The target is a sensor histidine kinase from Cyanophyceae.

Target sequence: MLSLRNFSRLDQSEKKAVNIHEGIESTLLLLNHRLHPKIEIIKKYGNLPPVQCYPAQLNQVFMNILSNGIDALLELDNQNQKQILIKTEVTELETVIITFRDNGDGIDAEIQSKIFDPFFTTKPINKGTGLGLAISHQIIQKHQGNIQLKSEFGYGTEFALEIPIALAVNHKSDT

Starting nanobody, numbered sequentially rather than by an antibody scheme: EVQLVESGGGVVQPGGSLRLSCVASRIIVSERAMAWYRQTPGNQRDWLATILDSGELMYADSVKGRFTVSRDNAKNTVYLQMNSLRPEDTALYYCRDMTEDYWGQGTLVTVSS

Predicted starting complex, target first:
């Protein structure tokens, strides 16, 4: 039932240059009750300059990805330490890479091609709408970036977001 | 047109201090994320410090504790106070408006005995 109207409201957020780590930390604070004490967060933050973005939209991406990782880890019945690694780095190309990796069971290769499709989900009815990763993909594209998945069954799942530090201006409007 | 004009560079001995200024026109620095970068020959520009529109300060690890960014809204100016300077701080220093991606022309800092 989450509708495309929620997408349009996210498009109204203000573009700003922000501290990406504050968005990640705010998201972790909202998720604390699902994390503590069962899931360890490992942070490997690089020295990032501010990033020009739509902060509410990027925070939604963080929420979607982290929630999926938490769901995957909480379904495990083993004694292994449940972990989510969060890494950030700046590249030589004036982009930032934000990486989220869980140590869960991973995603079957057949499903990996579908996880960004609207309404696709492996979750039970009433647990999700299947829109979270599709929304995340659209948001990252709006930021002129890309989102990559790396997962093997039994190994865990990694999402890597790469976005430029500064968004390119529409040159057609500048002529 | 937007202009960012850096000044205050010069020659200083190791352990010395300098204060760089970035005077802005056609933008209001208190409404922007304003940053300092530096560049040595043959290398890319390295981020050093930022003051966000909120007043939050961000620093690269290489300069934490030695450099301080600040602004004076009445003068529409951003400053970089550099203390405990080292020879490796020798570089061309740039001011950048991170919000709209404008750059200044740079001011040279040389640290040598």
């Amino acid at each position: 039932m989450l509708s495309l109207r929620n997408f349009s409201r996210l498009d109204q957020s203000e573009k700003k240059a922000v501290n990406i780590h504050e968005g990640i930390e705010s998201t972790l604070l909202l998720l604390n009750h699902r994390l503590h004490p069962k899931i360890e967060i490992i942070k490997k933050y690089g020295n990032l300059p501010p990033v020009q973005c739509y902060p509410a939209q990027l925070n939604q991406v963080f929420m979607n990805i982290l929630s999926n990782g938490i769901d995957a880890l909480l379904e495990l019945d083993n004694q292994n330490q449940k972990q989510i690694l969060i890494k950030t780095e700046v590249t030589e190309l004036e982009t930032v890479i934000i990486t989220f990796r869980d140590n869960g069971d991973g995603i079957d290769a057949e499903i990996q091609s579908k996880i960004f499709d609207p309404f696709f989900t492996t979750k039970p009815i009433n647990k999700g709408t299947g829109l979270g990763l599709a929304i995340s993909h659209q948001i990252i594209q709006k930021h002129q970036g890309n989102i990559q998945l790396k997962s093997e069954f039994g190994y865990g799942t990694e999402f890597a977001l790469e976005i430029p530090i500064a968004l390119a201006v529409n040159h057609k409007s500048d002529t | 047109e937007v202009q960012l004009v850096e000044s205050g560079g010069g020659v200083v001995q190791p352990g010395g201090s300098l204060r760089l200024s970035c005077v802005a026109s056609r933008i209001i620095v208190s409404e922007r994320a304003m940053a300092w970068y530096r560049q040595t020959p043959g290398n890319q520009r390295d981020w050093l410090a930022t003051i966000l529109d909120s007043g939050e300060l961000m620093y690269a690890d290489s300069v934490k504790g030695r450099f301080t960014v600040s602004r004076d809204n009445a003068k529409n100016t951003v400053y970089l106070q550099m203390n405990s300077l080292r020879p490796e701080d020798t570089a061309l220093y740039y001011c950048r408006d991170m919000t709209e991606d404008y750059w200044g022309q740079g001011t040279l800092v040389t640290v040598s005995s």

All structures and outcomes here are computed, not measured, with each effect obtained by comparing predicted interfaces.

Trial 1 makes D53Y in the binder's CDR2, where Asp53 grazes target Lys16. The mutation is predicted to render the binder far less potent at binding the target. No reliable binding arrangement emerges, so there are no new contacts to examine. Tyrosine may be too bulky here, or the negative charge near the lysine may matter. The starting design remains the parent, the design on which the next mutation is made.

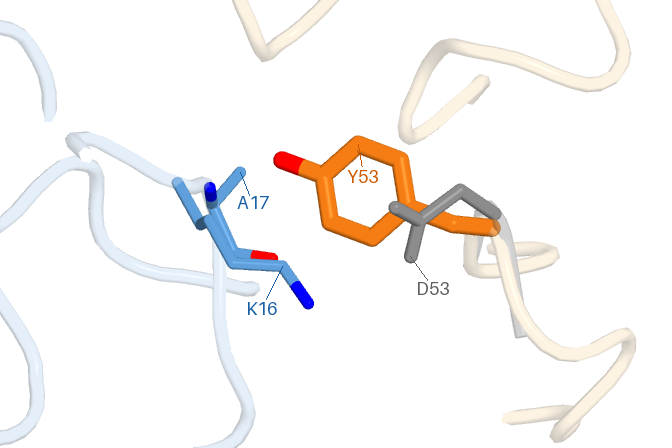
D53Y on the parent's pose near target Lys16 and Ala17, with the old side chain gray, the new one orange and target residues blue. Throughout, dashed lines are the polar contacts of just the one model drawn; the text follows the consensus of the predictions, so the two can differ.

Trial 2 models T50I in CDR2, where Thr50 rests against Pro50 in a target loop. It appears to impair predicted binding severely, and the binder can no longer be placed with confidence. Isoleucine keeps threonine's branching but replaces its hydroxyl with a larger hydrocarbon group, which suggests that either small size or the hydroxyl matters.

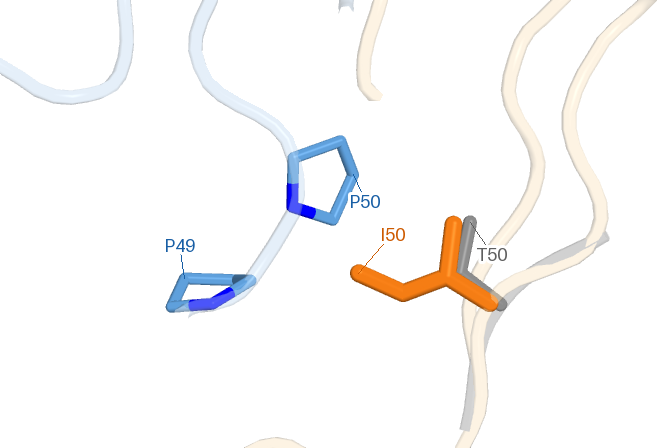
T50I on the parent's pose, beside target Pro49 and Pro50.

Trial 3 combines R32H in CDR1, M58F in CDR2 and E100D in CDR3. Arg32 has no lasting contact, Met58 lies against target Asn19 and Pro50, and Glu100 brushes target Gln52. The predicted call: better, and this becomes the parent.

Phe58 keeps methionine's partners, His32 stays unengaged, and Asp100 brushes target Val169. As the binder shifts, framework Asp46 and the Trp47 backbone gain hydrogen bonds to target Asn47. In exchange, Trp47 stops packing against that asparagine, binder Leu52 leaves target Pro50, and binder Glu56 loses its hydrogen bond to target Asn19. Aromatic rings pair well with proline, making Phe58 a plausible contributor, though this trial does not isolate it.

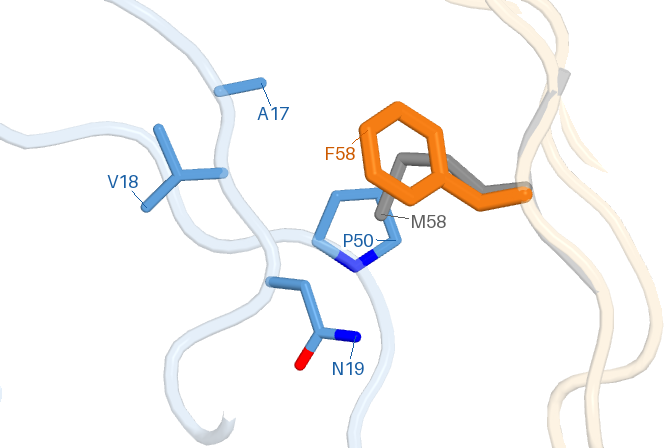
M58F in the new pose, with target Ala17, Val18, Asn19 and Pro50.

Trial 4 introduces E31V in CDR1 with T99L and D100W in CDR3. Glu31 has no regular partner, while Thr99 and Asp100 skim target Val169. Together the mutations render the binder far less potent in the prediction, with no dependable pose. All three replace polar side chains with hydrophobic ones, which may suit these peripheral positions poorly.

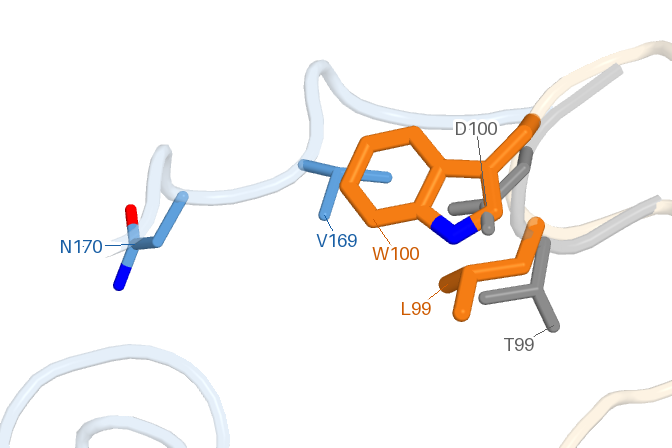
D100W and T99L on the parent's pose, near target Val169 and Asn170.

Trial 5 models R96K in CDR3, where Arg96 forms a salt bridge with Glu94 on a target strand. It appears to enhance predicted binding and is carried forward. Lys96 preserves the bridge, while the binder shifts so that its Phe58 trades target Asn19 for Val18. Lysine's smaller charged group may allow a position in which the ring finds a more hydrophobic neighbor.

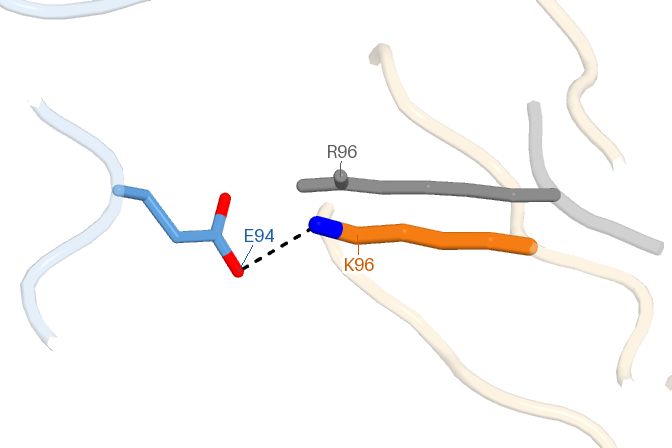
R96K beside target Glu94.

Trial 6 makes T50D and L52Q in CDR2, along with K96R. Thr50 meets target Pro50, Leu52 now leans on target Ala17, and Lys96 pairs with target Glu94. The computed call: far worse. The binder's placement becomes uncertain. Burying aspartate's charge against a proline could be costly, but the set also undoes the favorable lysine mutation, so the blame cannot be divided.

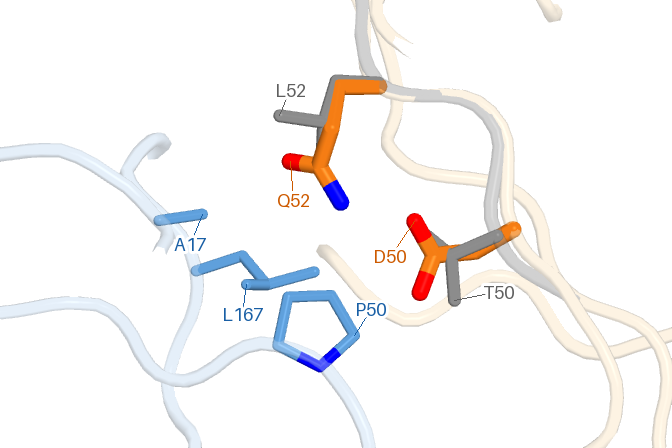
L52Q and T50D on the parent's pose, with target Ala17, Pro50 and Leu167.

Trial 7 tests E31Q at a CDR1 position with no persistent target contact. The binder is predicted to be about as potent as before, and the parent is kept. Gln31 only just reaches target His171, so the charge at this position probably matters little.

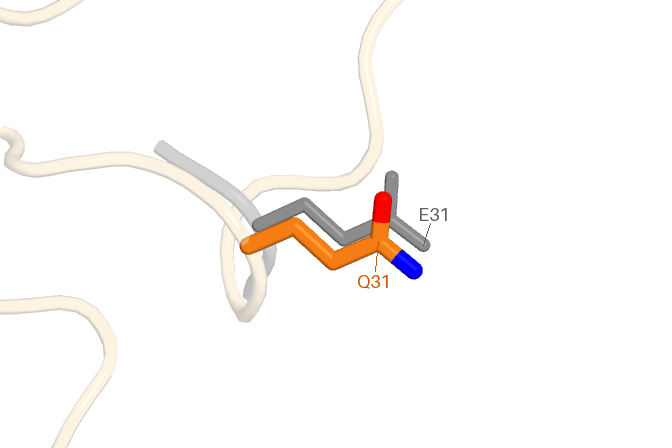
E31Q, with no target residue close enough to be drawn.

Trial 8 models F58Y, adding a hydroxyl to the ring that sits against target Val18 and Pro50. It appears to impair predicted binding greatly, leaving no trustworthy pose. Being aromatic is evidently not enough: the hydroxyl may crowd the site or become buried without a hydrogen-bond partner.

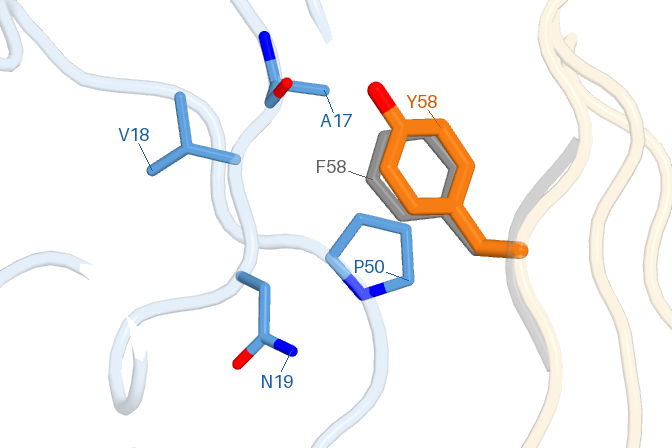
F58Y on the parent's pose, among target Ala17, Val18, Asn19 and Pro50.

Trial 9 makes F58M, returning that same ring on target Val18 and Pro50 to the original methionine. The predicted call: worse. The binder adopts a different pose, with Met58 against target Asn19, Pro49 and Pro50 instead. This single reversal supports a contribution from phenylalanine itself, perhaps because a rigid, flat ring fits the patch better than a flexible chain.

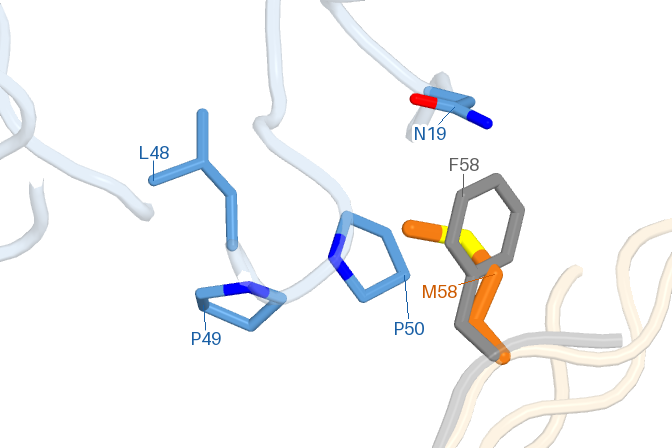
F58M in the new pose, with target Asn19, Leu48, Pro49 and Pro50.

Trial 10 alters CDR3 with K96H, M98F and D101Y. Lys96 bridges to target Glu94, Met98 lightly touches target Pro49 and Ile165, and Asp101 holds a like charge near that glutamate. The set is expected to render the binder far less potent, and no convincing complex forms. Histidine is short and mostly neutral, so the salt bridge is probably lost, while the other two rings may add crowding.

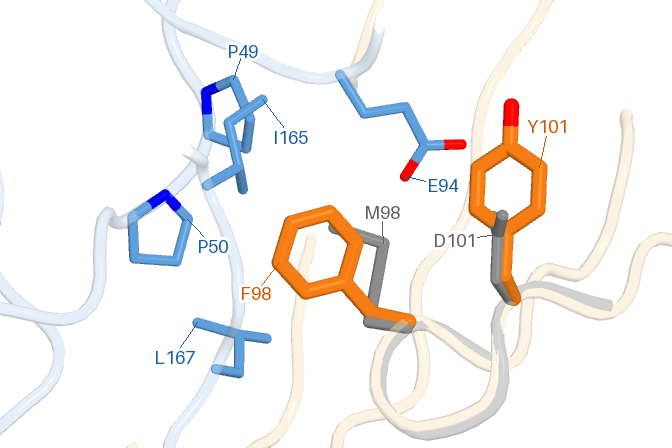
M98F and D101Y on the parent's pose, near target Pro49, Glu94 and Ile165.

Trial 11 models F58M, K96R and D101G. Phe58 covers target Val18 and Pro50, while Lys96 and Asp101 present opposite charges to target Glu94. The combination appears to impair predicted binding sharply. Met58 meets target Asn19 and Pro50, Arg96 keeps the salt bridge, and Gly101 has no stable contact. The binder shifts, and framework Gln44 loses its hydrogen bond to target Glu92. Reversing two favorable mutations likely outweighs any relief of charge repulsion.

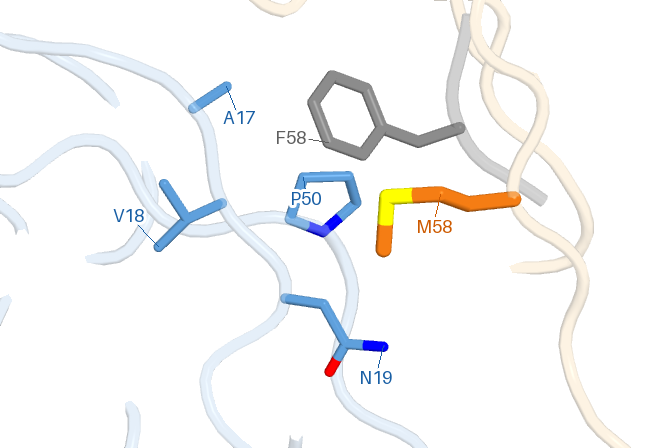
F58M with target Ala17, Val18, Asn19 and Pro50.

Trial 12 combines A33Y, T50F and D101A. Ala33 in CDR1 has no consistent partner, Thr50 adjoins target Pro50, and Asp101 lies near target Glu94. The computed call: far worse. Without a reliable pose the cause is unclear, but two large rings in place of small side chains may hold the surfaces apart.

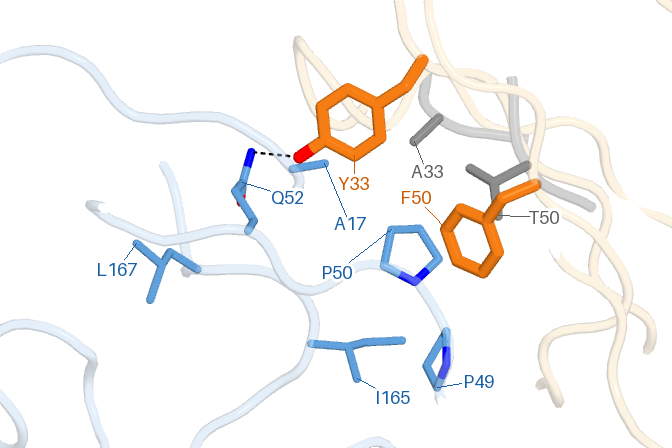
T50F and A33Y near target Ala17, Pro49, Pro50 and Ile165.

Trial 13 makes F58L, putting a branched hydrocarbon where the ring meets target Val18 and Pro50. This renders the binder far less potent, as modeled. The pose shifts, and Leu58 retains only target Pro50. Hydrophobicity alone seems insufficient, perhaps because leucine lacks the reach and flat face to span both partners.

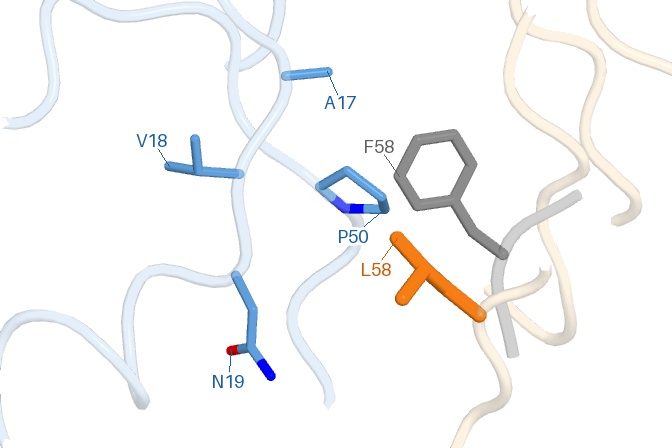
F58L with target Ala17, Val18, Asn19 and Pro50.

Trial 14 models L52F, enlarging the CDR2 side chain that rests on target Ala17. It appears to impair predicted binding severely, and the binder finds no well-defined position. There may be too little room here for a rigid ring.

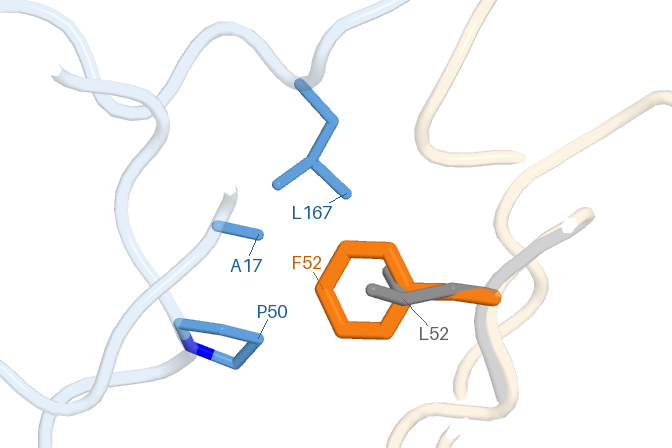
L52F on the parent's pose, near target Ala17, Pro50 and Leu167.

Trial 15 brings together L52Q, S54D and D101G. Leu52 contacts target Ala17, Ser54 in CDR2 has no steady partner, and Asp101 sits close to target Glu94. The predicted call: better, and all three pass into the parent.

Gln52 lightly touches target Ala17 and Pro50, neither Asp54 nor Gly101 makes a lasting contact, and binder Met98 now settles against target Pro49. Removing the repulsion near target Glu94 is a plausible explanation, but no mutation is isolated. L52Q and D101G each appeared earlier in a losing set, a reminder that a group's result need not apply to its members.

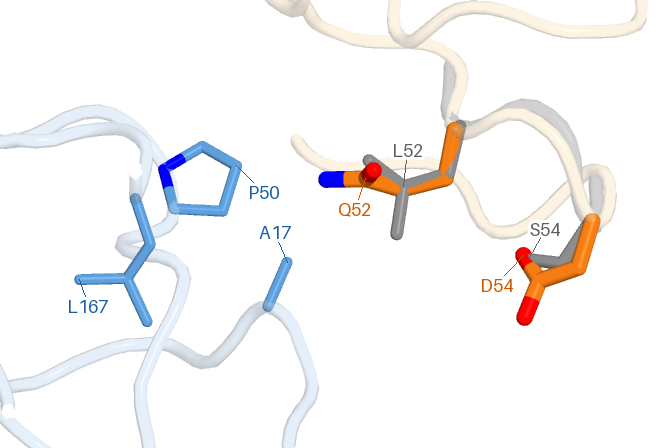
L52Q and S54D with target Ala17, Pro50 and Leu167.

Trial 16 makes F58N, exchanging the ring on target Val18 and Pro50 for a small amide. It is predicted to render the binder less potent. Asn58 keeps only target Pro50, while binder Gln52 gains a hydrogen bond to the backbone of target Ala17. That bond may partly offset the lost nonpolar contact.

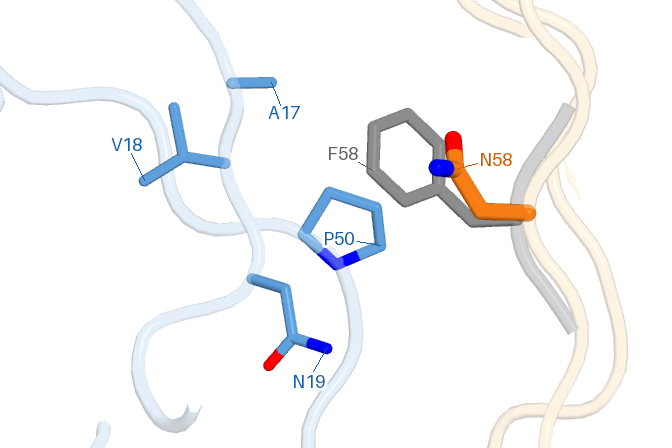
F58N with target Ala17, Val18, Asn19 and Pro50.

Trial 17 models T50I, Q52I and F58Y across CDR2. Thr50 lies on target Pro50, Gln52 grazes target Ala17 and Pro50, and Phe58 spans target Val18 and Pro50. The set appears to impair predicted binding greatly, with no credible pose. T50I and F58Y were each very damaging alone and could account for this, so little is learned about Ile52.

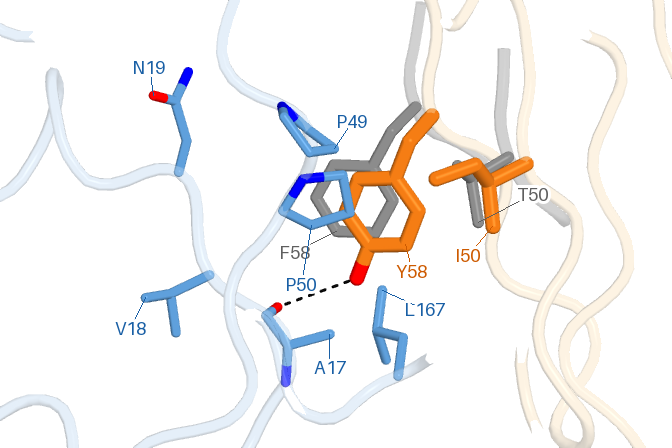
F58Y and T50I near target Val18, Asn19, Pro49 and Pro50.

Trial 18 makes Q52L, E56N and F58M, also in CDR2. Gln52 skims target Ala17 and Pro50, Glu56 just reaches target Ala17, and Phe58 rests on target Val18 and Pro50. The computed call: far worse. Leu52 regains its packing against target Ala17, Asn56 has no persistent contact, and Met58 keeps both of the ring's partners. Losing phenylalanine probably contributes, but the contacts do not explain so large a drop.

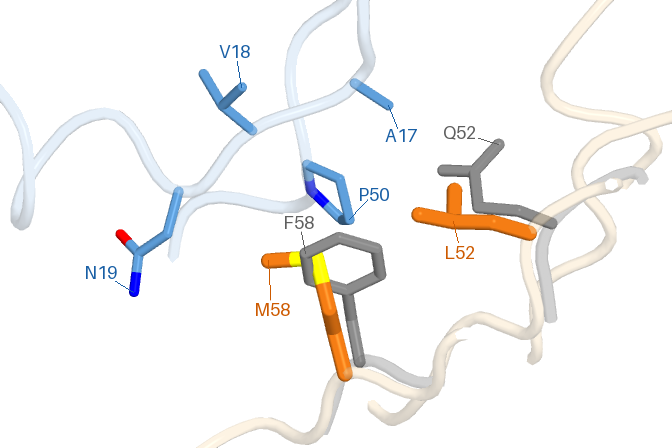
F58M and Q52L with target Ala17, Val18, Asn19 and Pro50.

The best design overall comes from trial 15 and carries R32H, L52Q, S54D, M58F, R96K, E100D and D101G. It is predicted to bind far better than the starting nanobody, with a confidently modeled interface.

Final sequence: EVQLVESGGGVVQPGGSLRLSCVASRIIVSEHAMAWYRQTPGNQRDWLATIQDDGELFYADSVKGRFTVSRDNAKNTVYLQMNSLRPEDTALYYCKDMTDGYWGQGTLVTVSS

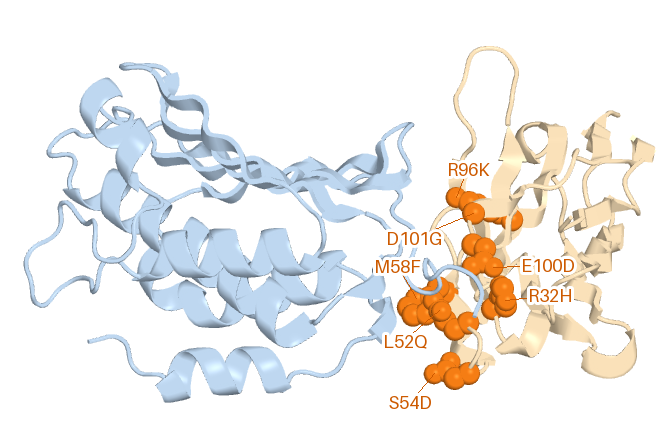
The final complex, with the target pale blue, the binder pale orange and side chains that differ from the start as orange spheres.

The predictions favor a binder that covers the target loop from Asn47 to Pro50. In the framework, Trp47 lies across target Leu48, Pro49 and Pro50, its backbone and Asp46 hydrogen-bond to target Asn47, and Gln44 rests against target Glu92. These binder residues were never varied. In CDR3, Met98 adds a nonpolar contact with target Pro49.

The clearest preferences in the binder are phenylalanine at 58 to span target Val18 and Pro50, the small threonine at 50 beside that proline, and a positive charge at 96 for target Glu94, with lysine favored over arginine. Gln52, Asp54 and Gly101 are favored as a group, possibly because glycine removes an acid from beside the salt bridge.

The predictions argue against tyrosine, leucine, methionine or asparagine at binder position 58, isoleucine at 50, phenylalanine at 52 and tyrosine at 53. Combinations that add bulky hydrophobic residues to CDR1 or CDR3 also fare poorly. This surface appears to reward a close fit and complementary charge more than added bulk.